Student: The target is a lysozyme inhibitor LprI family protein from Psychrobacter.

Target sequence: MNNKKWLIGIGVTLGIMMNNVSAQNSEYCDREKYDTASLKQCGMKDLKMEKEKLDQVYKKLMSTLDSENKKLLKISQLAWVDFSKKDCVFQTDWETGTMGPLMSISCETGVTEDRRKSLEDRLTFELEYN

Starting nanobody, numbered sequentially: EVQLVESGGGLVQPGGSLRLSCAASGRTSSILIMGWFRQAPGQEREFVALILWFGGYTDYSDSAKGRFTISRDNAKNTVYLQMNSLKPEDTGVYFCAARTIGSREFSYWGQGTQVTVSS

Backbone model:
Amino acid sequence: MNNKKWLIGIGVTLGIMMNNVSAQNSEYCDREKYDTASLKQCGMKDLKMEKEKLDQVYKKLMSTLDSENKKLLKISQLAWVDFSKKDCVFQTDWETGTMGPLMSISCETGVTEDRRKSLEDRLTFELEYN
Amino acid sequence: EVQLVESGGGLVQPGGSLRLSCAASGRTSSILIMGWFRQAPGQEREFVALILWFGGYTDYSDSAKGRFTISRDNAKNTVYLQMNSLKPEDTGVYFCAARTIGSREFSYWGQGTQVTVSS
Repeated sequence: MNNKKWLIGIGVTLGIMMNNVSAQNSEYCDREKYDTASLKQCGMKDLKMEKEKLDQVYKKLMSTLDSENKKLLKISQLAWVDFSKKDCVFQTDWETGTMGPLMSISCETGVTEDRRKSLEDRLTFELEYN
Repeated sequence: EVQLVESGGGLVQPGGSLRLSCAASGRTSSILIMGWFRQAPGQEREFVALILWFGGYTDYSDSAKGRFTISRDNAKNTVYLQMNSLKPEDTGVYFCAARTIGSREFSYWGQGTQVTVSS
């Protein structure tokens, strides 16, 4: 499947948040359908949207920082990407069947939202004290 | 860590409708599943509906299917239960509950809201 340059990680300009589609558009999400594939597509769409929001905040924050702090933020973000993916696998590893993948995607979406809010807090600080 | 507050209960005639709300606050990013449960006097608490916080998966008890709809507004951190075609046997205290990342059980509960369907 060549379906996506959108891996479960952040697929935007960060370059390290990664991670193949078809005659079907992977952005399609019919919330009226309850088969496993449709539910997974809706979960992946929600995750993709939250990752895009995080990337926008990351880019804005990067633009406010001096060179030393840009390096520190990049290192921090690399570590966060690796940690968040692995931790969500661990935190949902007891869930089997069709719920397992859906729970893991929901976990990643929630922790991505949390990271975005954390970076937004730092961005607010930088904009007030620049 | 997660606080839940229900609202929207009340007295309604058979065949009527109510919409319950559950506002979540605190560490809402840790929420994985939200659910509605109910308890009639002298009865055990029973499952009504659940929703996966992201992705929109829902499930219902047999008694709720076709009459009740669970939905969410993530911008407001709020879950709704639309209850239609209400029956006297739907009477009880309705509780909102949250299951968080890493837990197998619903660990956070609201105080409940009374729904009374009088014949």

The structures are computed, so every effect on binding is a prediction rather than a measurement.

What does F54Y+G55L do in CDR2?

Tutor: Phe54 lies against the target's Ser106, Thr109 and Gly110, and the backbones of Phe54 and Gly55 hydrogen-bond to its Ser106 and Asp46, respectively. The variant is predicted to bind better and becomes the baseline. The pose shifts and both bonds go, but Tyr54 keeps the packing and hydrogen-bonds to the target's Glu113, while Leu55 meets its Leu102. Either the added hydroxyl or the new hydrophobic contact could be responsible.

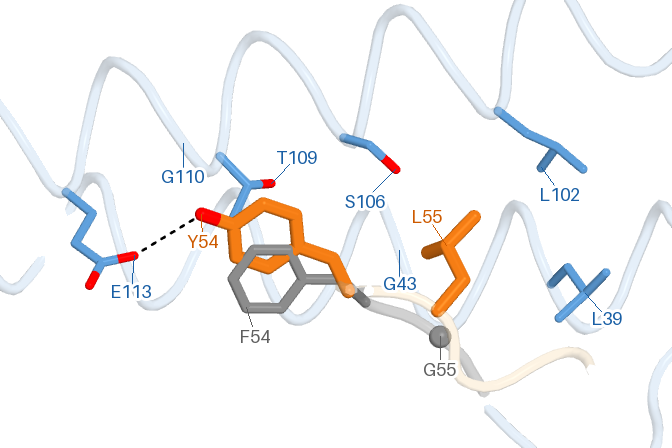
F54Y+G55L near target Leu102, Ser106 and Glu113, with the old binder laid onto the new pose, old side chains gray, new ones orange and target residues blue. In every panel, a dashed line is a polar contact in that particular model; the text goes by what most predictions agree on, which may be fewer bonds.

Student: What about R27Y+G56S?

Tutor: In the shifted pose, CDR1's Arg27 forms a salt bridge with the target's Asp114, while CDR2's Gly56 only grazes its Tyr34. This is expected to be a weaker binder, so the baseline stays. No reliable pose emerges. Losing the charge pair may matter, but so may the serine.

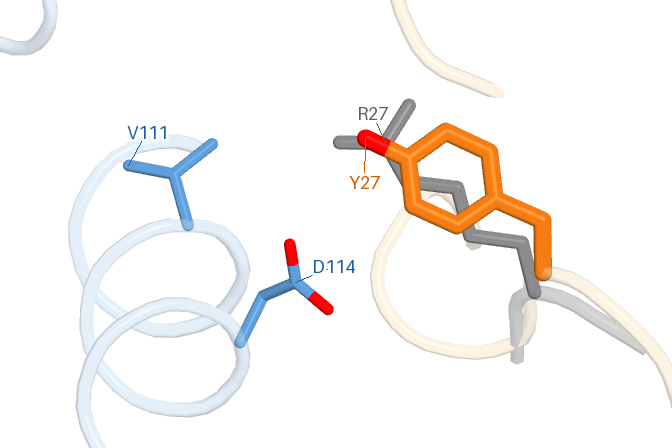
R27Y with target Val111 and Asp114.

Student: And S29D+F106Y?

Tutor: Ser29, in CDR1, touches the target's Gly110 and hydrogen-bonds to its Asp114. CDR3's Phe106 hardly reaches the target's Trp6. The pair is predicted to bind far worse and is dropped. The pose is uncertain, though an aspartate beside the target's acidic Glu113 and Asp114 would plausibly be repelled.

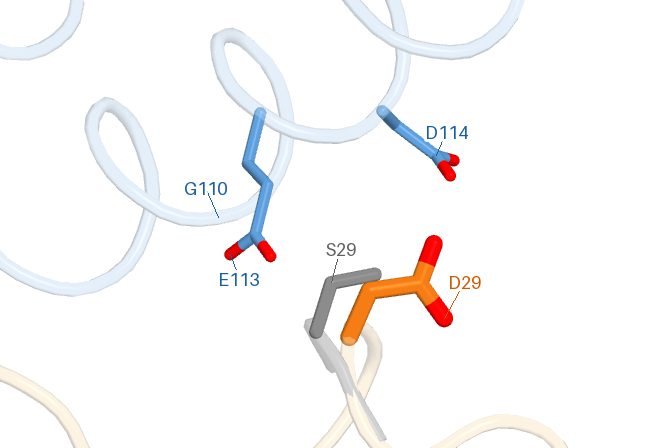
S29D with target Gly110, Glu113 and Asp114.

Student: How does L52F+I101V fare?

Tutor: CDR2's Leu52 contacts the target's Ile10 and Met103, and CDR3's Ile101 its Gln91 and Cys107. We get what is expected to be a stronger binder, and both mutations are kept. Phe52 spans the target's Val12, Met99 and Met103, and Val101 retains isoleucine's partners, although Arg27 loses its salt bridge. An aromatic ring may suit the flexible methionines, but its effect isn't isolated.

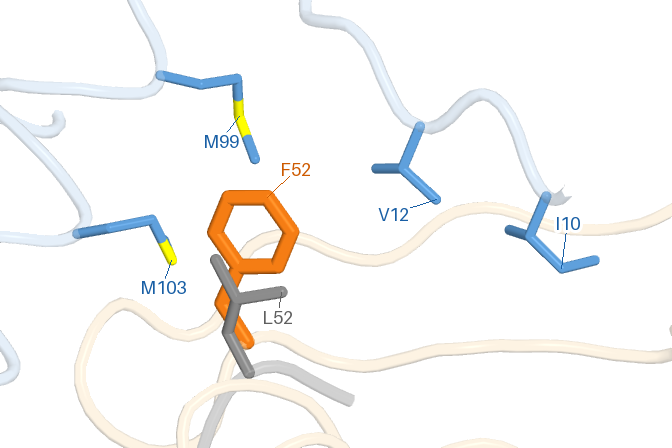
L52F with target Ile10, Val12, Met99 and Met103.

Student: What happens with Y54H+R104K?

Tutor: Tyr54 covers the target's Ser106, Thr109 and Gly110, and CDR3's Arg104 rests on its Trp94. The variant is predicted to bind much worse, and we keep the baseline. Its placement is unresolved. Histidine offers a smaller ring, and lysine lacks arginine's flat group for stacking on tryptophan, so either could cost packing.

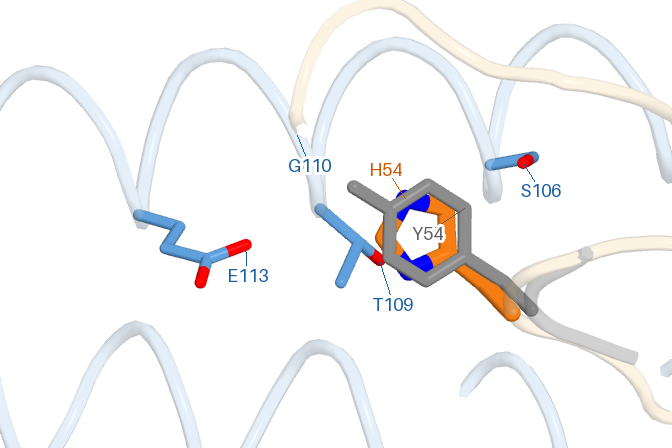
Y54H with target Ser106, Thr109, Gly110 and Glu113.

Student: And S29A+V101R?

Tutor: Ser29 still hydrogen-bonds to the target's Asp114, and Val101 sits against its Gln91 and Cys107. This is expected to be a far weaker binder and is discarded. The pose moves, and Ala29, lacking a hydroxyl, loses that bond. Yet Arg101 gains a salt bridge to Asp114, and the binder's Gly102 hydrogen-bonds to Gln91. Those gains may not repay the lost bond or the cost of accommodating a long, charged side chain.

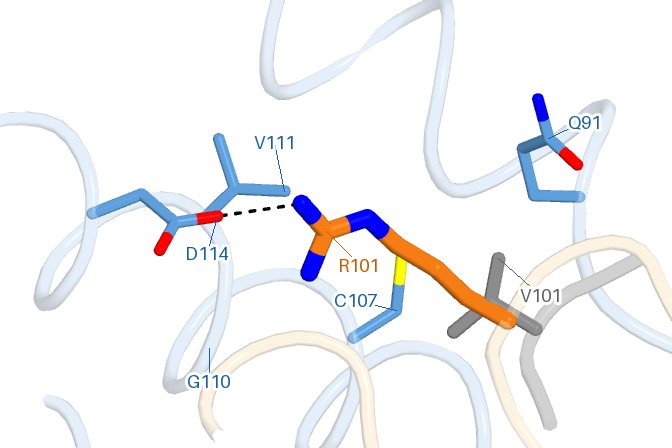
V101R with target Gln91, Cys107, Val111 and Asp114.

Student: What does E105D do alone?

Tutor: CDR3's Glu105 touches the target's Lys5 and Leu7. The variant is predicted to bind about equally well, leaving the baseline unchanged. The pose shifts and the shorter Asp105 has no lasting target contact, suggesting that those contacts contribute little.

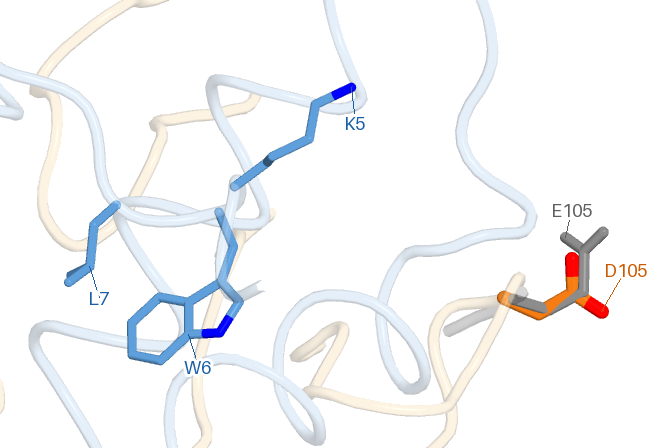
E105D with target Lys5, Trp6 and Leu7.

Student: And Y57L?

Tutor: CDR2's Tyr57 contacts the target's Leu14, Tyr34 and Leu39. With leucine, the design is expected to be a weaker binder, so tyrosine stays. Leu57 reaches only Tyr34. It is hydrophobic, but apparently cannot span the surface that the ring covers.

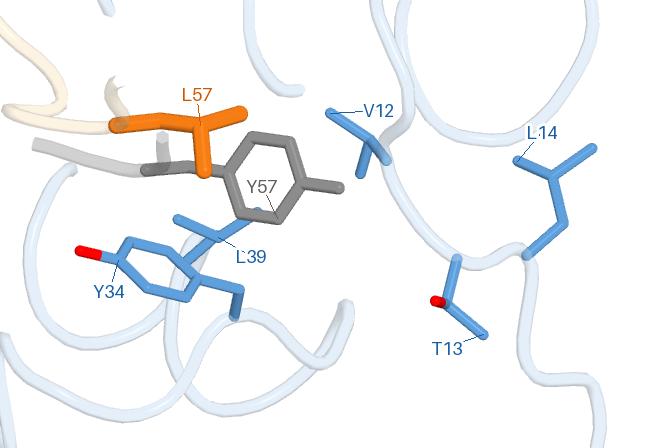
Y57L with target Leu14, Tyr34 and Leu39.

Student: What about G56A+G102F?

Tutor: Both glycines make only glancing contact, Gly56 with the target's Tyr34 and CDR3's Gly102 with its Gln91 and Trp94. The pair is predicted to bind far worse and is set aside. Without a dependable pose, the cause is unclear, though phenylalanine might crowd CDR3 or disturb a turn that needs glycine.

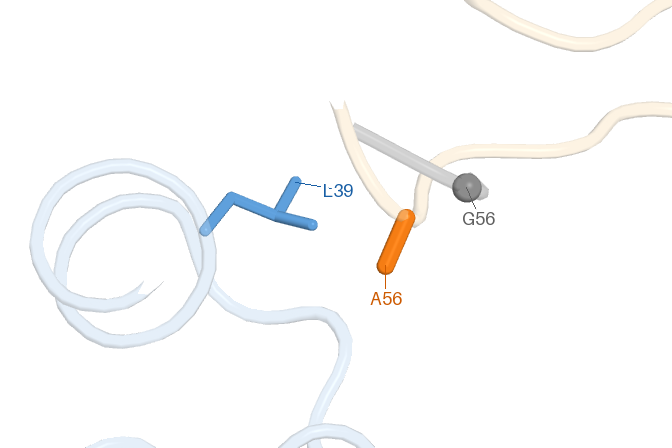
G56A with target Leu39.

Student: How about G56P+S103D?

Tutor: Gly56 brushes the target's Tyr34, and CDR3's Ser103 its Trp94. This variant is expected to be a stronger binder and becomes the baseline. In a shifted pose, Pro56 nestles against the target's Arg31, Leu39 and Cys42, and the binder's Thr58 hydrogen-bonds to Tyr34. Asp103 remains peripheral. Proline may supply both packing surface and a stiffer loop, though this pair alone cannot assign credit.

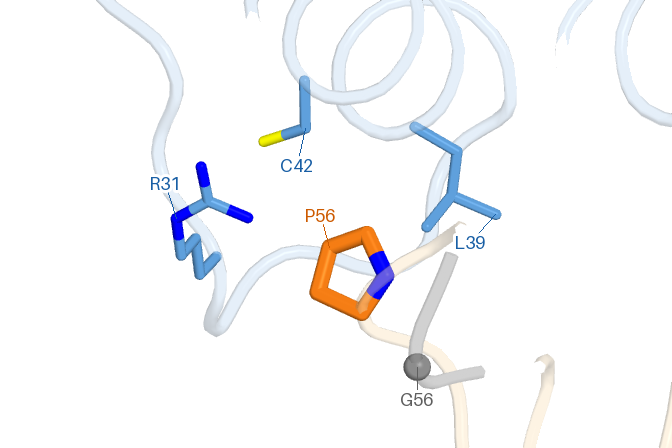
G56P with target Arg31, Leu39 and Cys42.

Student: What follows from Y57I+T58L?

Tutor: Tyr57 now lies against the target's Tyr34 and Leu39, and its CDR2 neighbor Thr58 hydrogen-bonds to Tyr34. The result is predicted to bind much worse and isn't kept. Ile57 holds only Leu39, Leu58 has no stable contact, and the binder's Pro56 loses the target's Arg31. Removing both ring and hydroxyl probably loosens the hold on this target loop.

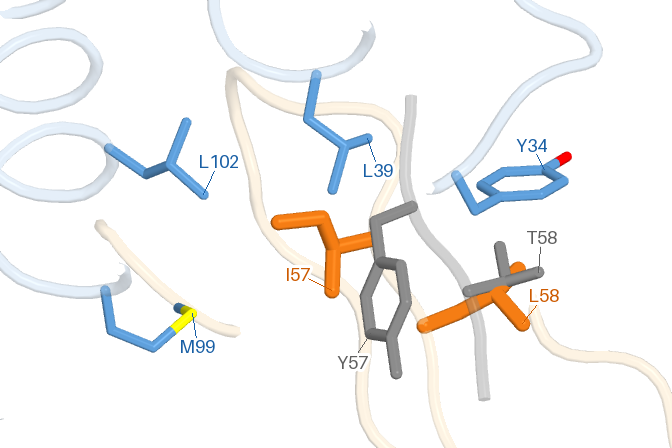
Y57I+T58L with target Tyr34, Leu39, Met99 and Leu102.

Student: And Y54F+Y57R?

Tutor: Tyr54 packs along the target's Ser106, Thr109 and Gly110 and hydrogen-bonds to its Glu113, while Tyr57 contacts its Tyr34 and Leu39. A far weaker binder is expected, so both tyrosines stay. No pose is trustworthy here. Phenylalanine cannot make the Glu113 bond, and arginine would bring charge to a largely hydrophobic spot, so either may hurt.

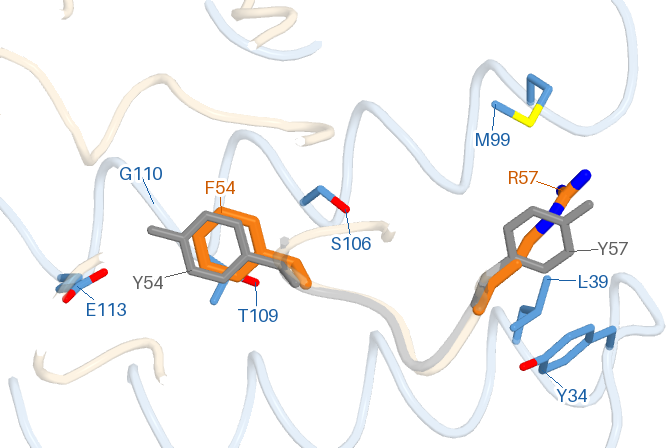
Y54F+Y57R, with the variant laid onto the earlier pose, near target Tyr34, Leu39, Ser106 and Glu113.

Student: What does L32R do?

Tutor: CDR1's Leu32 sits on the target's Met103 and Ser106. The variant is predicted to bind far worse and is dropped. Arg32 keeps both contacts and even hydrogen-bonds to the backbone of the target's Cys107, so the contacts don't explain the loss. Partly burying a charge beside methionine may be the cost.

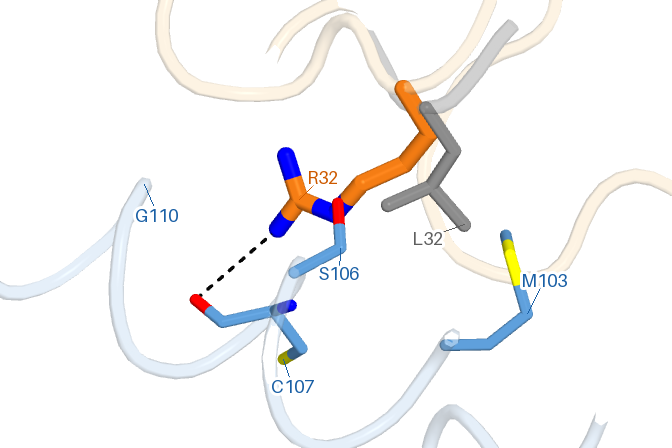
L32R with target Met103, Ser106, Cys107 and Gly110.

Student: And P56S?

Tutor: Pro56 touches the target's Arg31, Leu39 and Cys42. Serine is expected to make a much weaker binder, so proline remains. The pose shifts and Ser56 keeps only Arg31. This single mutation shows that proline matters to the prediction, probably through nonpolar packing, loop shape or both.

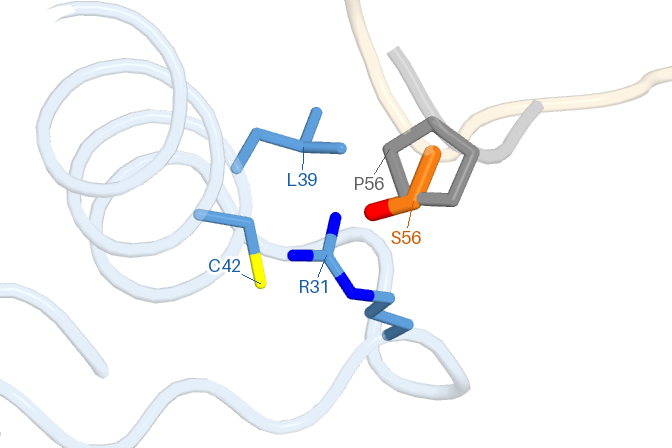
P56S with target Arg31, Leu39 and Cys42.

Student: What does L32F do?

Tutor: Leu32, again, contacts the target's Met103 and Ser106. This variant is predicted to bind better and becomes the baseline. Phe32 keeps both and adds the target's Met99. Elsewhere, the binder's Phe52 loses Met103, and its Arg99 loses contact with the target's Trp94 and a salt bridge to Glu95. A broad, uncharged ring over the methionines seems to outweigh those losses.

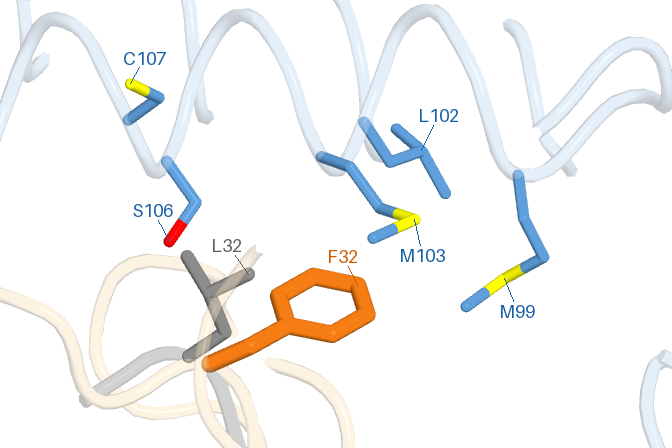
L32F with target Met99, Leu102, Met103 and Ser106.

Student: Which design is best overall?

Tutor: The one carrying L32F+L52F+F54Y+G55L+G56P+I101V+S103D. It has a confidently modeled interface and is predicted to bind far better than the starting nanobody.

Its sequence is: EVQLVESGGGLVQPGGSLRLSCAASGRTSSIFIMGWFRQAPGQEREFVALIFWYLPYTDYSDSAKGRFTISRDNAKNTVYLQMNSLKPEDTGVYFCAARTVGDREFSYWGQGTQVTVSS

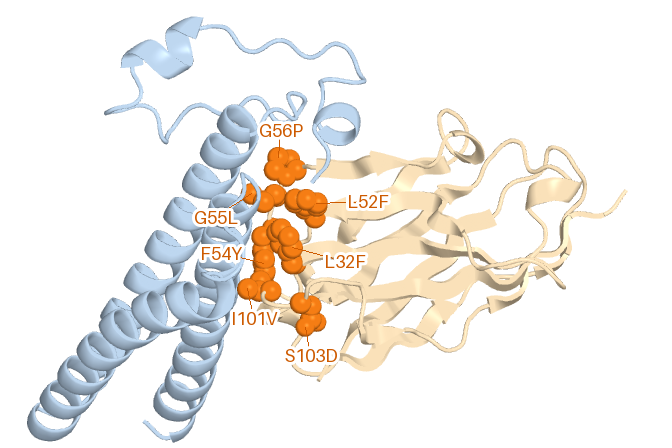
The whole final complex, with the target pale blue, the binder pale orange and side chains that differ from the start as orange spheres.

Student: So what does this target want from a binder?

Tutor: The predictions favor hydrophobic cover for its helical Met99, Leu102 and Met103, supplied by the binder's Phe32, Phe52 and Leu55. Around its Arg31, Tyr34, Leu39 and Cys42, they favor a rigid proline at binder position 56 and a tyrosine ring at 57. Single mutations support Phe32, Pro56 and Tyr57, while the other choices rest on paired changes.

Binder hydroxyls appear to suit the polar partners: Ser29 for the target's Asp114, Tyr54 for Glu113 and Thr58 for Tyr34. In CDR3, compact Val101 meets the target's Cys107, while Gly102's backbone and Arg104 engage its Trp94.

The predictions argue against arginine at binder position 32, serine at 56 and leucine at 57, and less directly against an acid at 29 or long or bulky side chains at 101 and 102. An extra hydrogen bond or salt bridge is no guarantee of better predicted binding when it brings charge into a nonpolar patch.